Single-residue edits to a minibinder modelled against FabZ

Target, the 3-hydroxyacyl-[acyl-carrier-protein] dehydratase FabZ from Planctomycetota: MKSLTQEQIKEQIPHRDPFLWLDEVVEMNETSIHAKKLITDDLDVFRGHYPNFPILPGVLQCEAAFQAGAVLIAQILETGTGEVPVVTRLNNVQFRKMVRPGDTLDIEVELTEQLSNAFFLKGKVSVSGKVTVRLEFACSAANPSA

Starting minibinder, 87 residues: GADEIFEEASQFPKNLKVDFLMRFPNVTEEEYDEAFQLAYNILRKNTPDSEILLLDTDSDEFLQQGILFFHNIATFIAVIRRKKAQQ

Here is the predicted structure of the unmutated complex.
């Protein structure tokens, strides 16, 4: 099991502010990752969603799970190849609870199967031990560069 | 045929584009359009055309496709910006 700071996460995935949706990896191994994201009240998304009643959109909770999955897959891919995980399928998304400023996301993602360059994952996002989102998704390694 | 599929692909991003650019005002339309094209092309290579839900606007599958596109577009904007910073 190992942990990653945000700077170490940046070495694994290309996402940067405002798209970097993970603060740290608390622990990970070859098949699972537990990451965290503090949801602050100054996030740009809250200016439009919703004025006077800020709620984190479900799509950004899914984004956190996808980025945690990308960090996990990066441990398997050889760094320096230019390959990035691309989400190719999303299923069984369940939005269970709202997330508000002040909440810390606990993002847990598990690699359930790998077939060649296809990766199959399940994810759970929770706040204070209560699930806010569950999802299943697939990624493929792709090189966007010529 | 092929021109029908091409028209539907060009229409797919309209709601997503507006939502994305509203949430991330520092992203230019040019960056978004380039990232979307990369995301769409790679997704097409990894998904049979018959599974891309270009004509179904009210299904849970269409919503889920939008969510995965959101991520892939954000990923490719990050890749594009990193590539430009290296030049």

The site combines target strand residues (V86 to N91, V93, F95), helical residues (V59, L60, C62, E63, F66) and loops that include P14, H15, P18, F19, P57 and P144. The binder's third helix covers most of this surface, assisted by the first two helices and the loop between them. Binding has not been measured, and every structure and effect described here is a computational prediction. Each candidate carries one edit and is compared with the parent sequence, the best design up to that point.

The first candidate, R23I in the binder's first helix, has much lower predicted affinity. R23 lies against target P57, whereas the isoleucine variant cannot be placed reliably on the target. A short, branched side chain may lack the reach or the polar tip that this position needs.

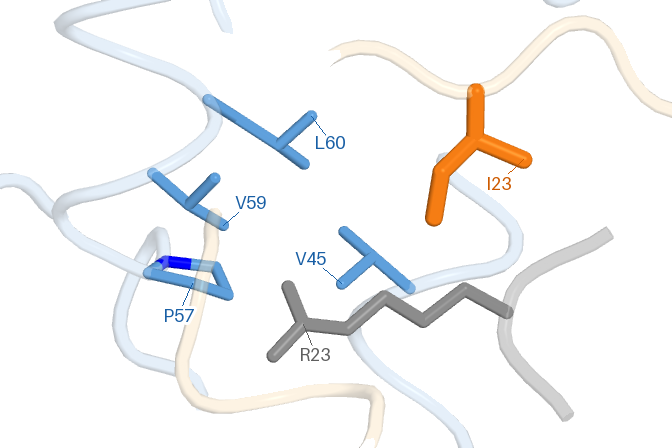
R23I overlaid on the parent pose near target V45, P57, V59 and L60, with the old side chain gray, the new one orange and target residues blue. Each close-up shows one of several predicted models, with close polar atoms joined by dashes; the text counts only contacts that most of the models share.

With F24M, in the loop after that helix, the modelled interaction gets much weaker. The phenylalanine ring rests on target P18 and F19, and methionine yields no dependable complex. Hydrophobicity alone seems a poor substitute for a flat ring here.

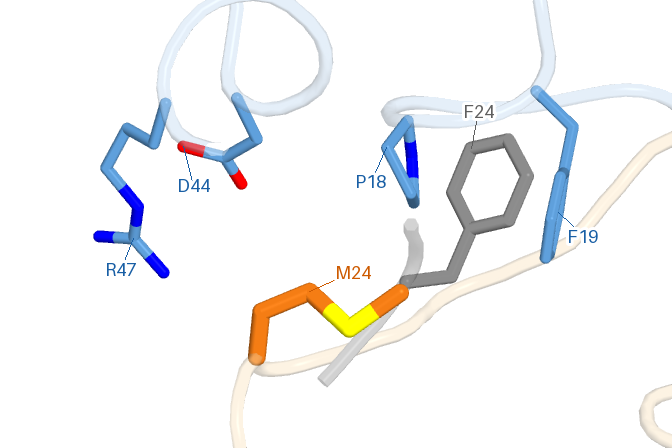
F24M overlaid on the parent pose, with target P18, F19, D44 and R47.

L68V, in the third helix, leaves predicted affinity essentially unchanged. Valine keeps the leucine's contacts with target V87 and R89 and adds L90, while binder E51 gains a salt bridge to target R89. These additions bring no clear benefit, and the edit is not adopted.

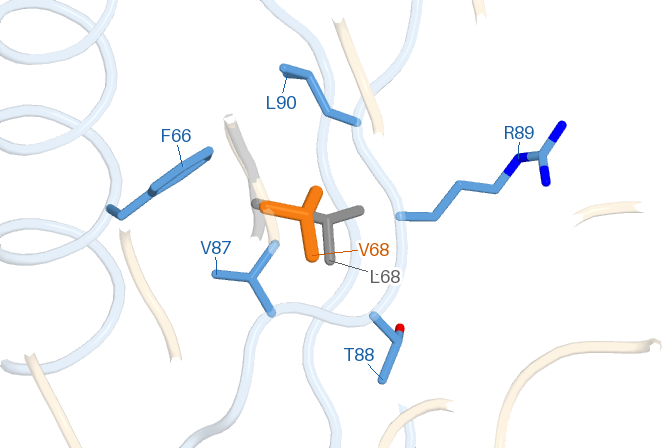
L68V with target F66, V87, T88, R89 and L90.

At the same position, L68D lowers predicted affinity sharply. Leucine's packing against target V87 and R89 gives way to an uncertain binding mode. Although aspartate could in principle pair with the arginine, the cost of partly burying a charge probably dominates.

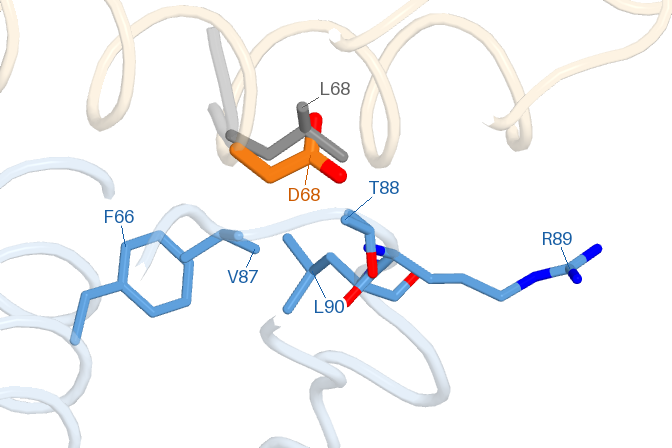
L68D with target F66, V87, T88, R89 and L90.

Further along the third helix, A78L greatly weakens the modelled interaction. Alanine sits against target P14, and the leucine variant finds no convincing placement, suggesting that there is little room beside this target loop.

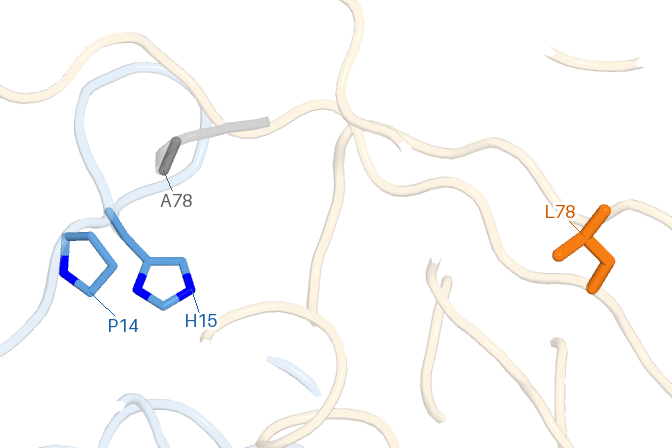
A78L overlaid on the parent pose, with target P14 and H15.

Predicted affinity is far lower for the loop edit F24Q. A flexible polar amide replaces the ring that meets target P18 and F19, and the complex becomes poorly defined. Glutamine is presumably ill suited to this nonpolar patch.

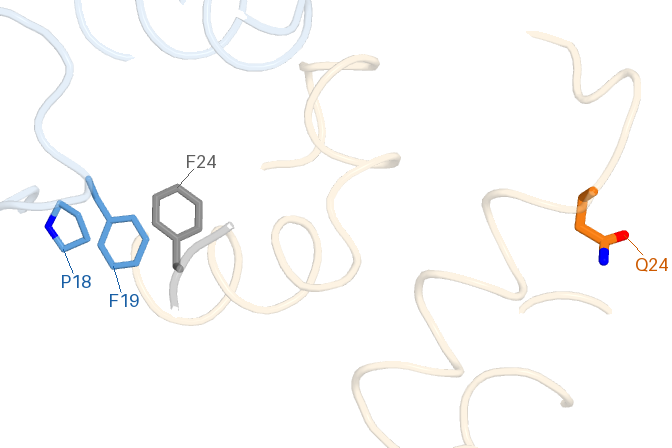
F24Q overlaid on the parent pose, with target P18 and F19.

With F24Y, the modelled interaction gets much stronger. Tyrosine preserves the packing against target P18 and F19 and adds a hydrogen bond to target W21. Meanwhile, target F19 gains a contact with binder R81 and loses one with binder F20. The likely advantage is that the ring stays while its hydroxyl reaches a polar partner. This candidate becomes the parent sequence.

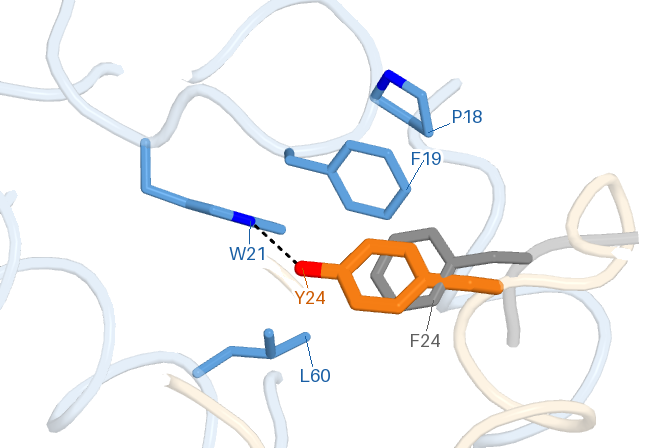
F24Y with target P18, F19, W21 and L60.

Q64I, in the third helix, lowers predicted affinity. Glutamine hydrogen-bonds to the target backbone at L90, N92 and V93 and lies against L90, N91 and V93. Isoleucine retains only the packing with L90, although binder L68 gains contact with target T88. Because a hydrocarbon side chain cannot satisfy backbone polar groups, the lost hydrogen bonds plausibly account for the decline.

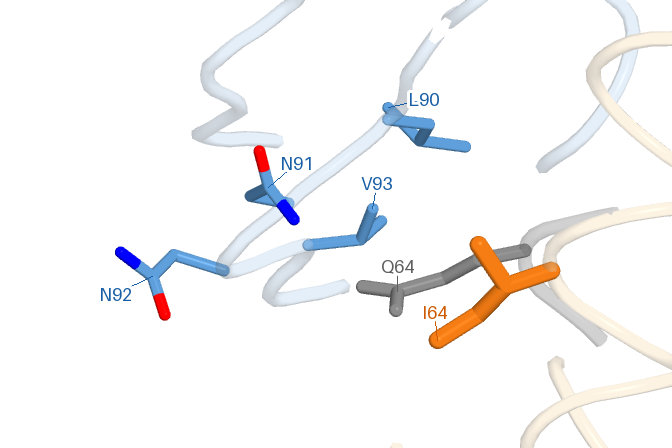
Q64I with target L90, N91, N92 and V93.

The modelled interaction is far weaker for H71K, in the middle of the same helix. Histidine hydrogen-bonds to target E63 and fits among E63, F66 and V87, whereas lysine gives no trustworthy arrangement. A positive charge near the glutamate apparently cannot replace a compact ring that both packs and bonds.

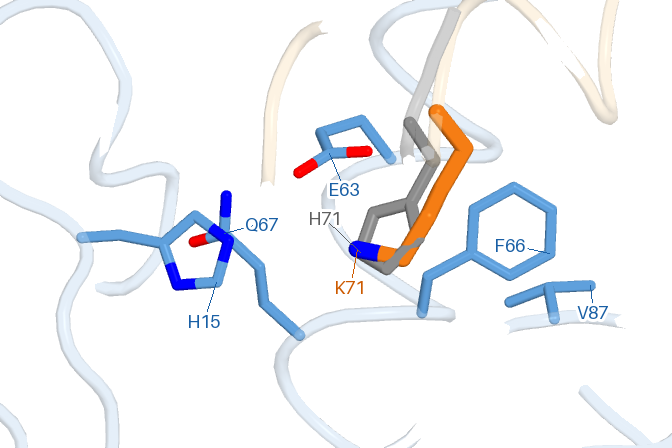
H71K with target H15, E63, F66, Q67 and V87.

One helical turn earlier, I67V weakens the modelled interaction. Isoleucine occupies a hydrophobic pocket formed by target V59, C62, F66, L90 and F95, and valine, a carbon smaller, no longer reaches F95. Binder F12 also loses target V59, and binder Q64 loses its hydrogen bond to target L90 and its contact with N91. Binder E8 now meets target Y50, and binder R82 approaches the similarly charged target R16. An underfilled pocket may underlie these wider changes.

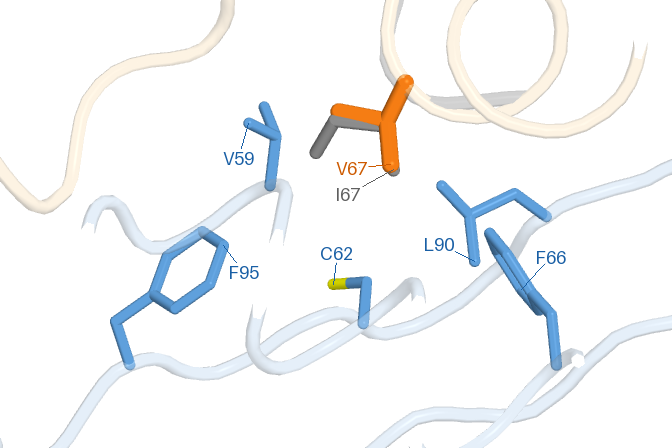
I67V with target V59, C62, F66, L90 and F95.

In the binder loop, Y24K gives much lower predicted affinity. Tyrosine covers target P18 and F19 and bonds to W21, but with lysine the binder's position is unresolved. A flexible, charged chain is probably a poor match for these rings.

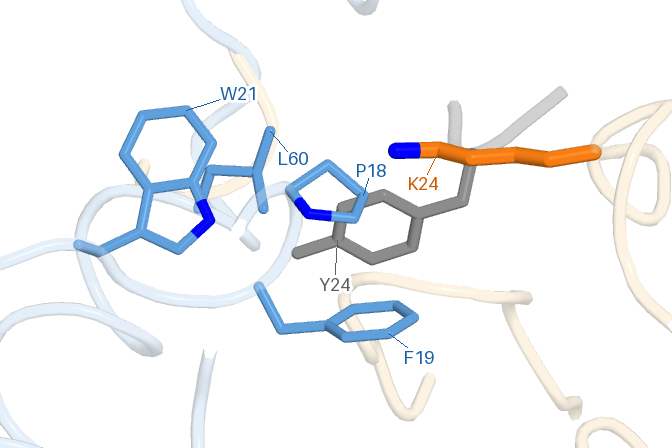
Y24K overlaid on the parent pose, with target P18, F19, W21 and L60.

The neighbouring edit P25F makes little difference to predicted affinity. Proline only grazes target D44 and R47, whereas phenylalanine engages P18, F19, W21 and L60 as the binder shifts. Binder Y24 leaves target P18 and picks up D44 and V45, binder M22 gains target F19, and binder R23 loses target V45 and P57. The new ring appears to trade one set of contacts for another, and the parent sequence is retained.

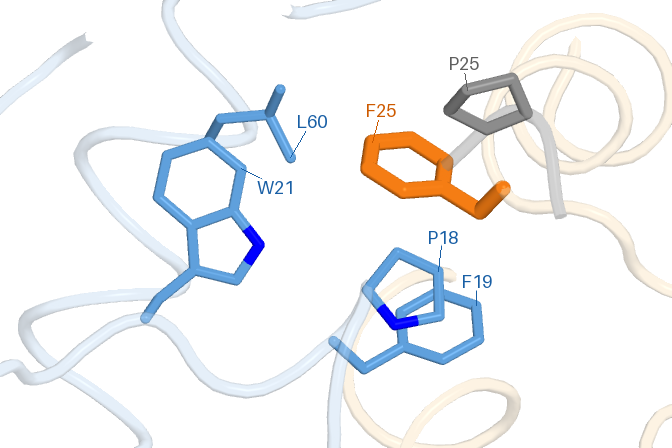
P25F with the parent binder overlaid on the new pose, near target P18, F19, W21 and L60.

Predicted affinity falls steeply with V79P, late in the third helix. Valine touches target P14 and P144, and proline keeps only P14. Binder A78 moves from target P14 to R16, and binder R82 nears that same positive residue. Binder F12 and R81 lose target V59 and F19, respectively, while binder L68 gains target T88. Proline lacks the backbone NH used in helical hydrogen bonding, so a distorted helix is a plausible cause.

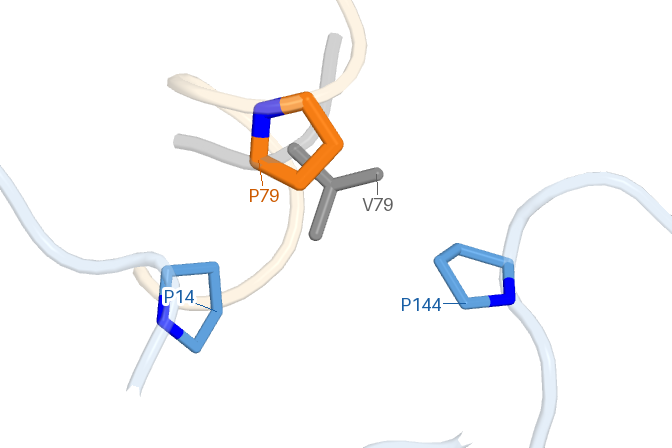
V79P with target P14 and P144.

Y24I makes the modelled interaction much weaker. The loop tyrosine's contacts with target P18, F19 and W21 give way to an ill-defined complex. Isoleucine is hydrophobic, but the absence of both an aromatic face and a hydroxyl probably counts against it.

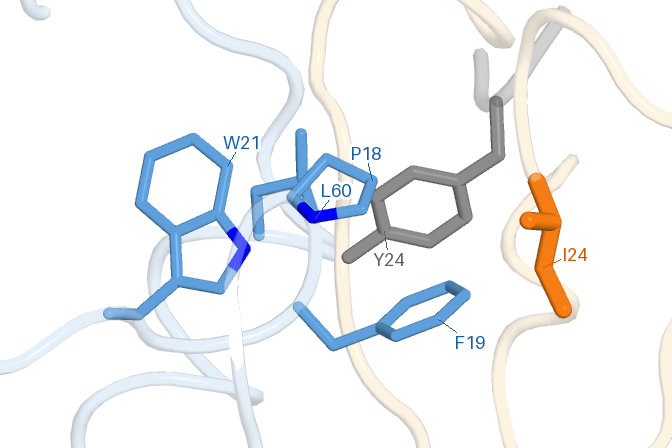
Y24I overlaid on the parent pose, with target P18, F19, W21 and L60.

For Y24S, predicted affinity is far lower, and no reliable binding mode emerges. Serine keeps a hydroxyl, but is presumably too short to carry it to target W21 or to cover P18 and F19 as tyrosine does.

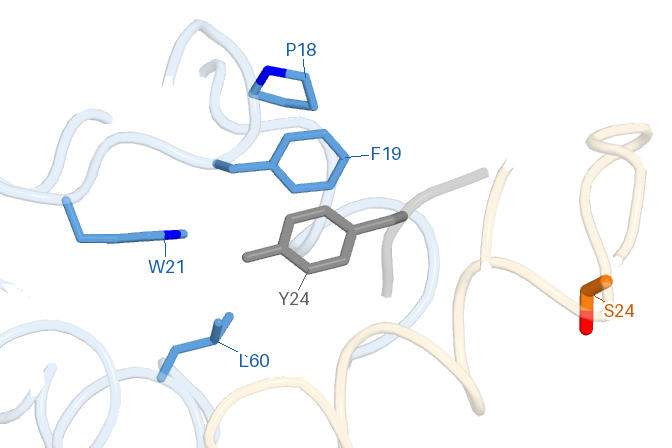
Y24S overlaid on the parent pose, with target P18, F19, W21 and L60.

In the first helix, R23Y greatly weakens the modelled interaction. Arginine in this parent sequence runs along target V45, P57 and V59, while the tyrosine variant has no well-supported placement. A bulky, rigid ring seems unable to stand in for the long, flexible, charged chain.

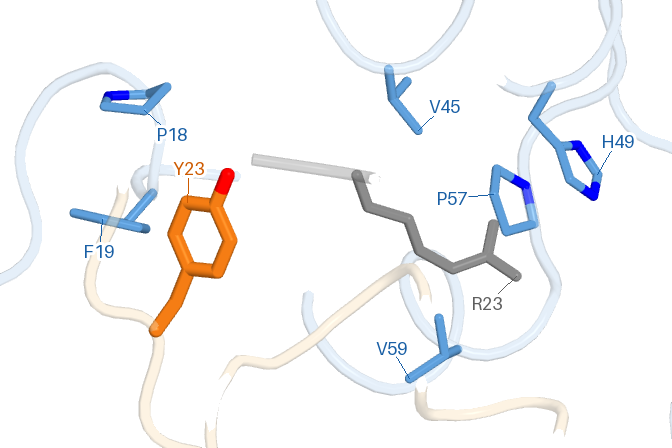
R23Y overlaid on the parent pose, with target P18, F19, V45, H49, P57 and V59.

L68V, now made in the parent sequence containing Y24, gives higher predicted affinity. Valine again keeps target V87 and R89 and adds L90. Binder R23 gains target H49, and binder R82 comes near target R16, a potentially repulsive pairing. The smaller side chain may seat the helix better against the strand, though the contacts do not establish why the same edit is neutral alongside binder F24. This candidate becomes the parent sequence.

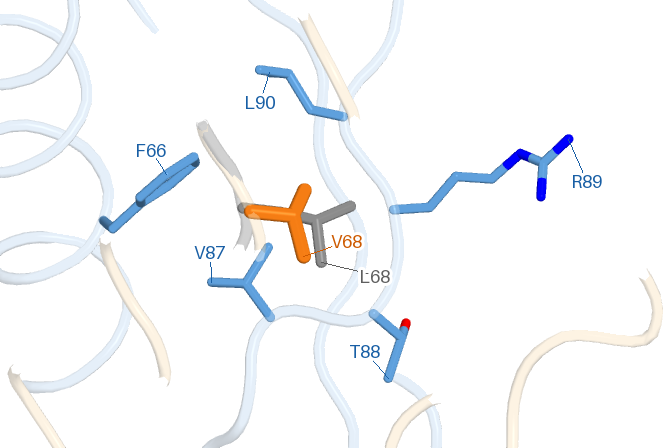
L68V with target F66, V87, T88, R89 and L90.

Applied to this parent sequence, R23I lowers predicted affinity sharply. Arginine here contacts target V45, H49 and P57, and isoleucine again leaves the complex uncertain. The apparent need for arginine's length or charge thus holds in both backgrounds.

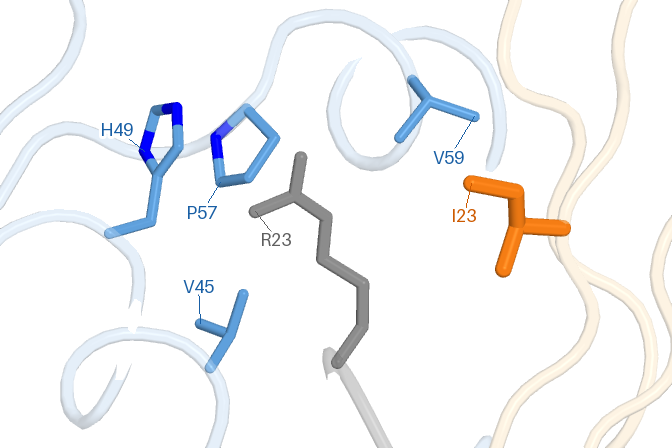
R23I overlaid on the parent pose, with target V45, H49, P57 and V59.

With L38E, in the second helix, the modelled interaction gets weaker. Leucine scarcely reaches target P144, whereas glutamate lies against it. Binder A78 gains target H15, binder R23 loses target H49, and binder R82 moves away from target R16. These mixed changes do not clearly explain the decline.

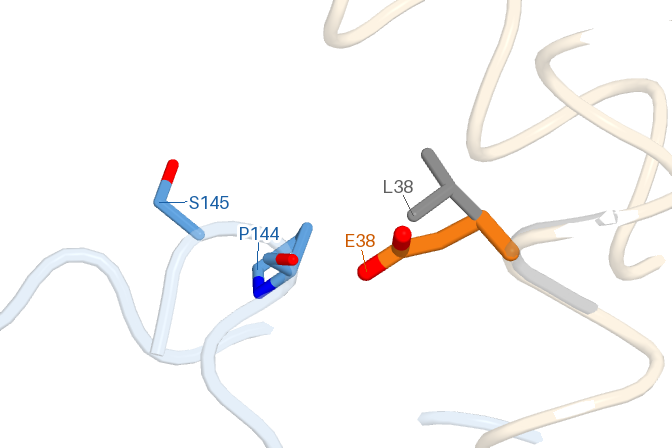
L38E with target P144 and S145.

The best design overall carries F24Y and L68V. Its interface is modelled with confidence, and its predicted affinity is much higher than that of the starting minibinder.

Final sequence: GADEIFEEASQFPKNLKVDFLMRYPNVTEEEYDEAFQLAYNILRKNTPDSEILLLDTDSDEFLQQGIVFFHNIATFIAVIRRKKAQQ

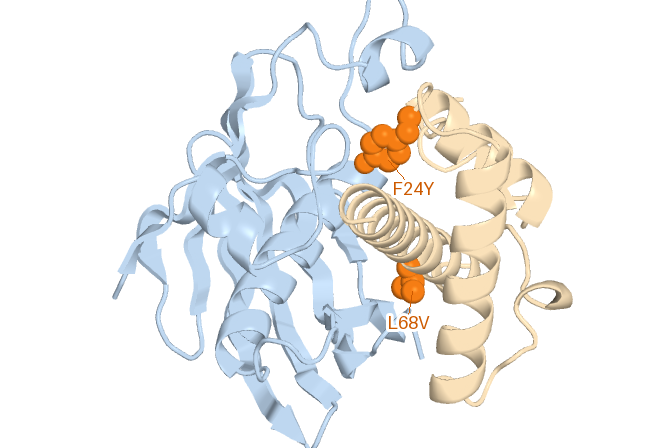
The whole final complex, with the target pale blue, the binder pale orange and the side chains changed by F24Y and L68V as orange spheres.

Against this FabZ surface, the predictions favor a third helix that combines close hydrophobic packing with well-placed hydrogen bonds. Binder position 64 prefers glutamine to isoleucine beside the target backbone at L90, N92 and V93. Position 67 prefers isoleucine, which is long enough to reach target F95, and position 71 prefers histidine to lysine beside target E63. Position 68 calls for a nonpolar side chain, with valine ahead of leucine once binder Y24 is present. Near target P14, a small alanine suits binder position 78 and valine suits position 79.

Outside that helix, the predictions favor arginine at binder position 23 and an aromatic ring at position 24, with tyrosine the best of those tried, probably because it covers target P18 and F19 while bonding to W21. They disfavor nonaromatic residues at binder position 24, isoleucine or tyrosine at 23, acidic residues at 38 or 68, added bulk at 78 and proline at 79. Extra contacts alone do not ensure higher predicted affinity, particularly when they displace existing ones.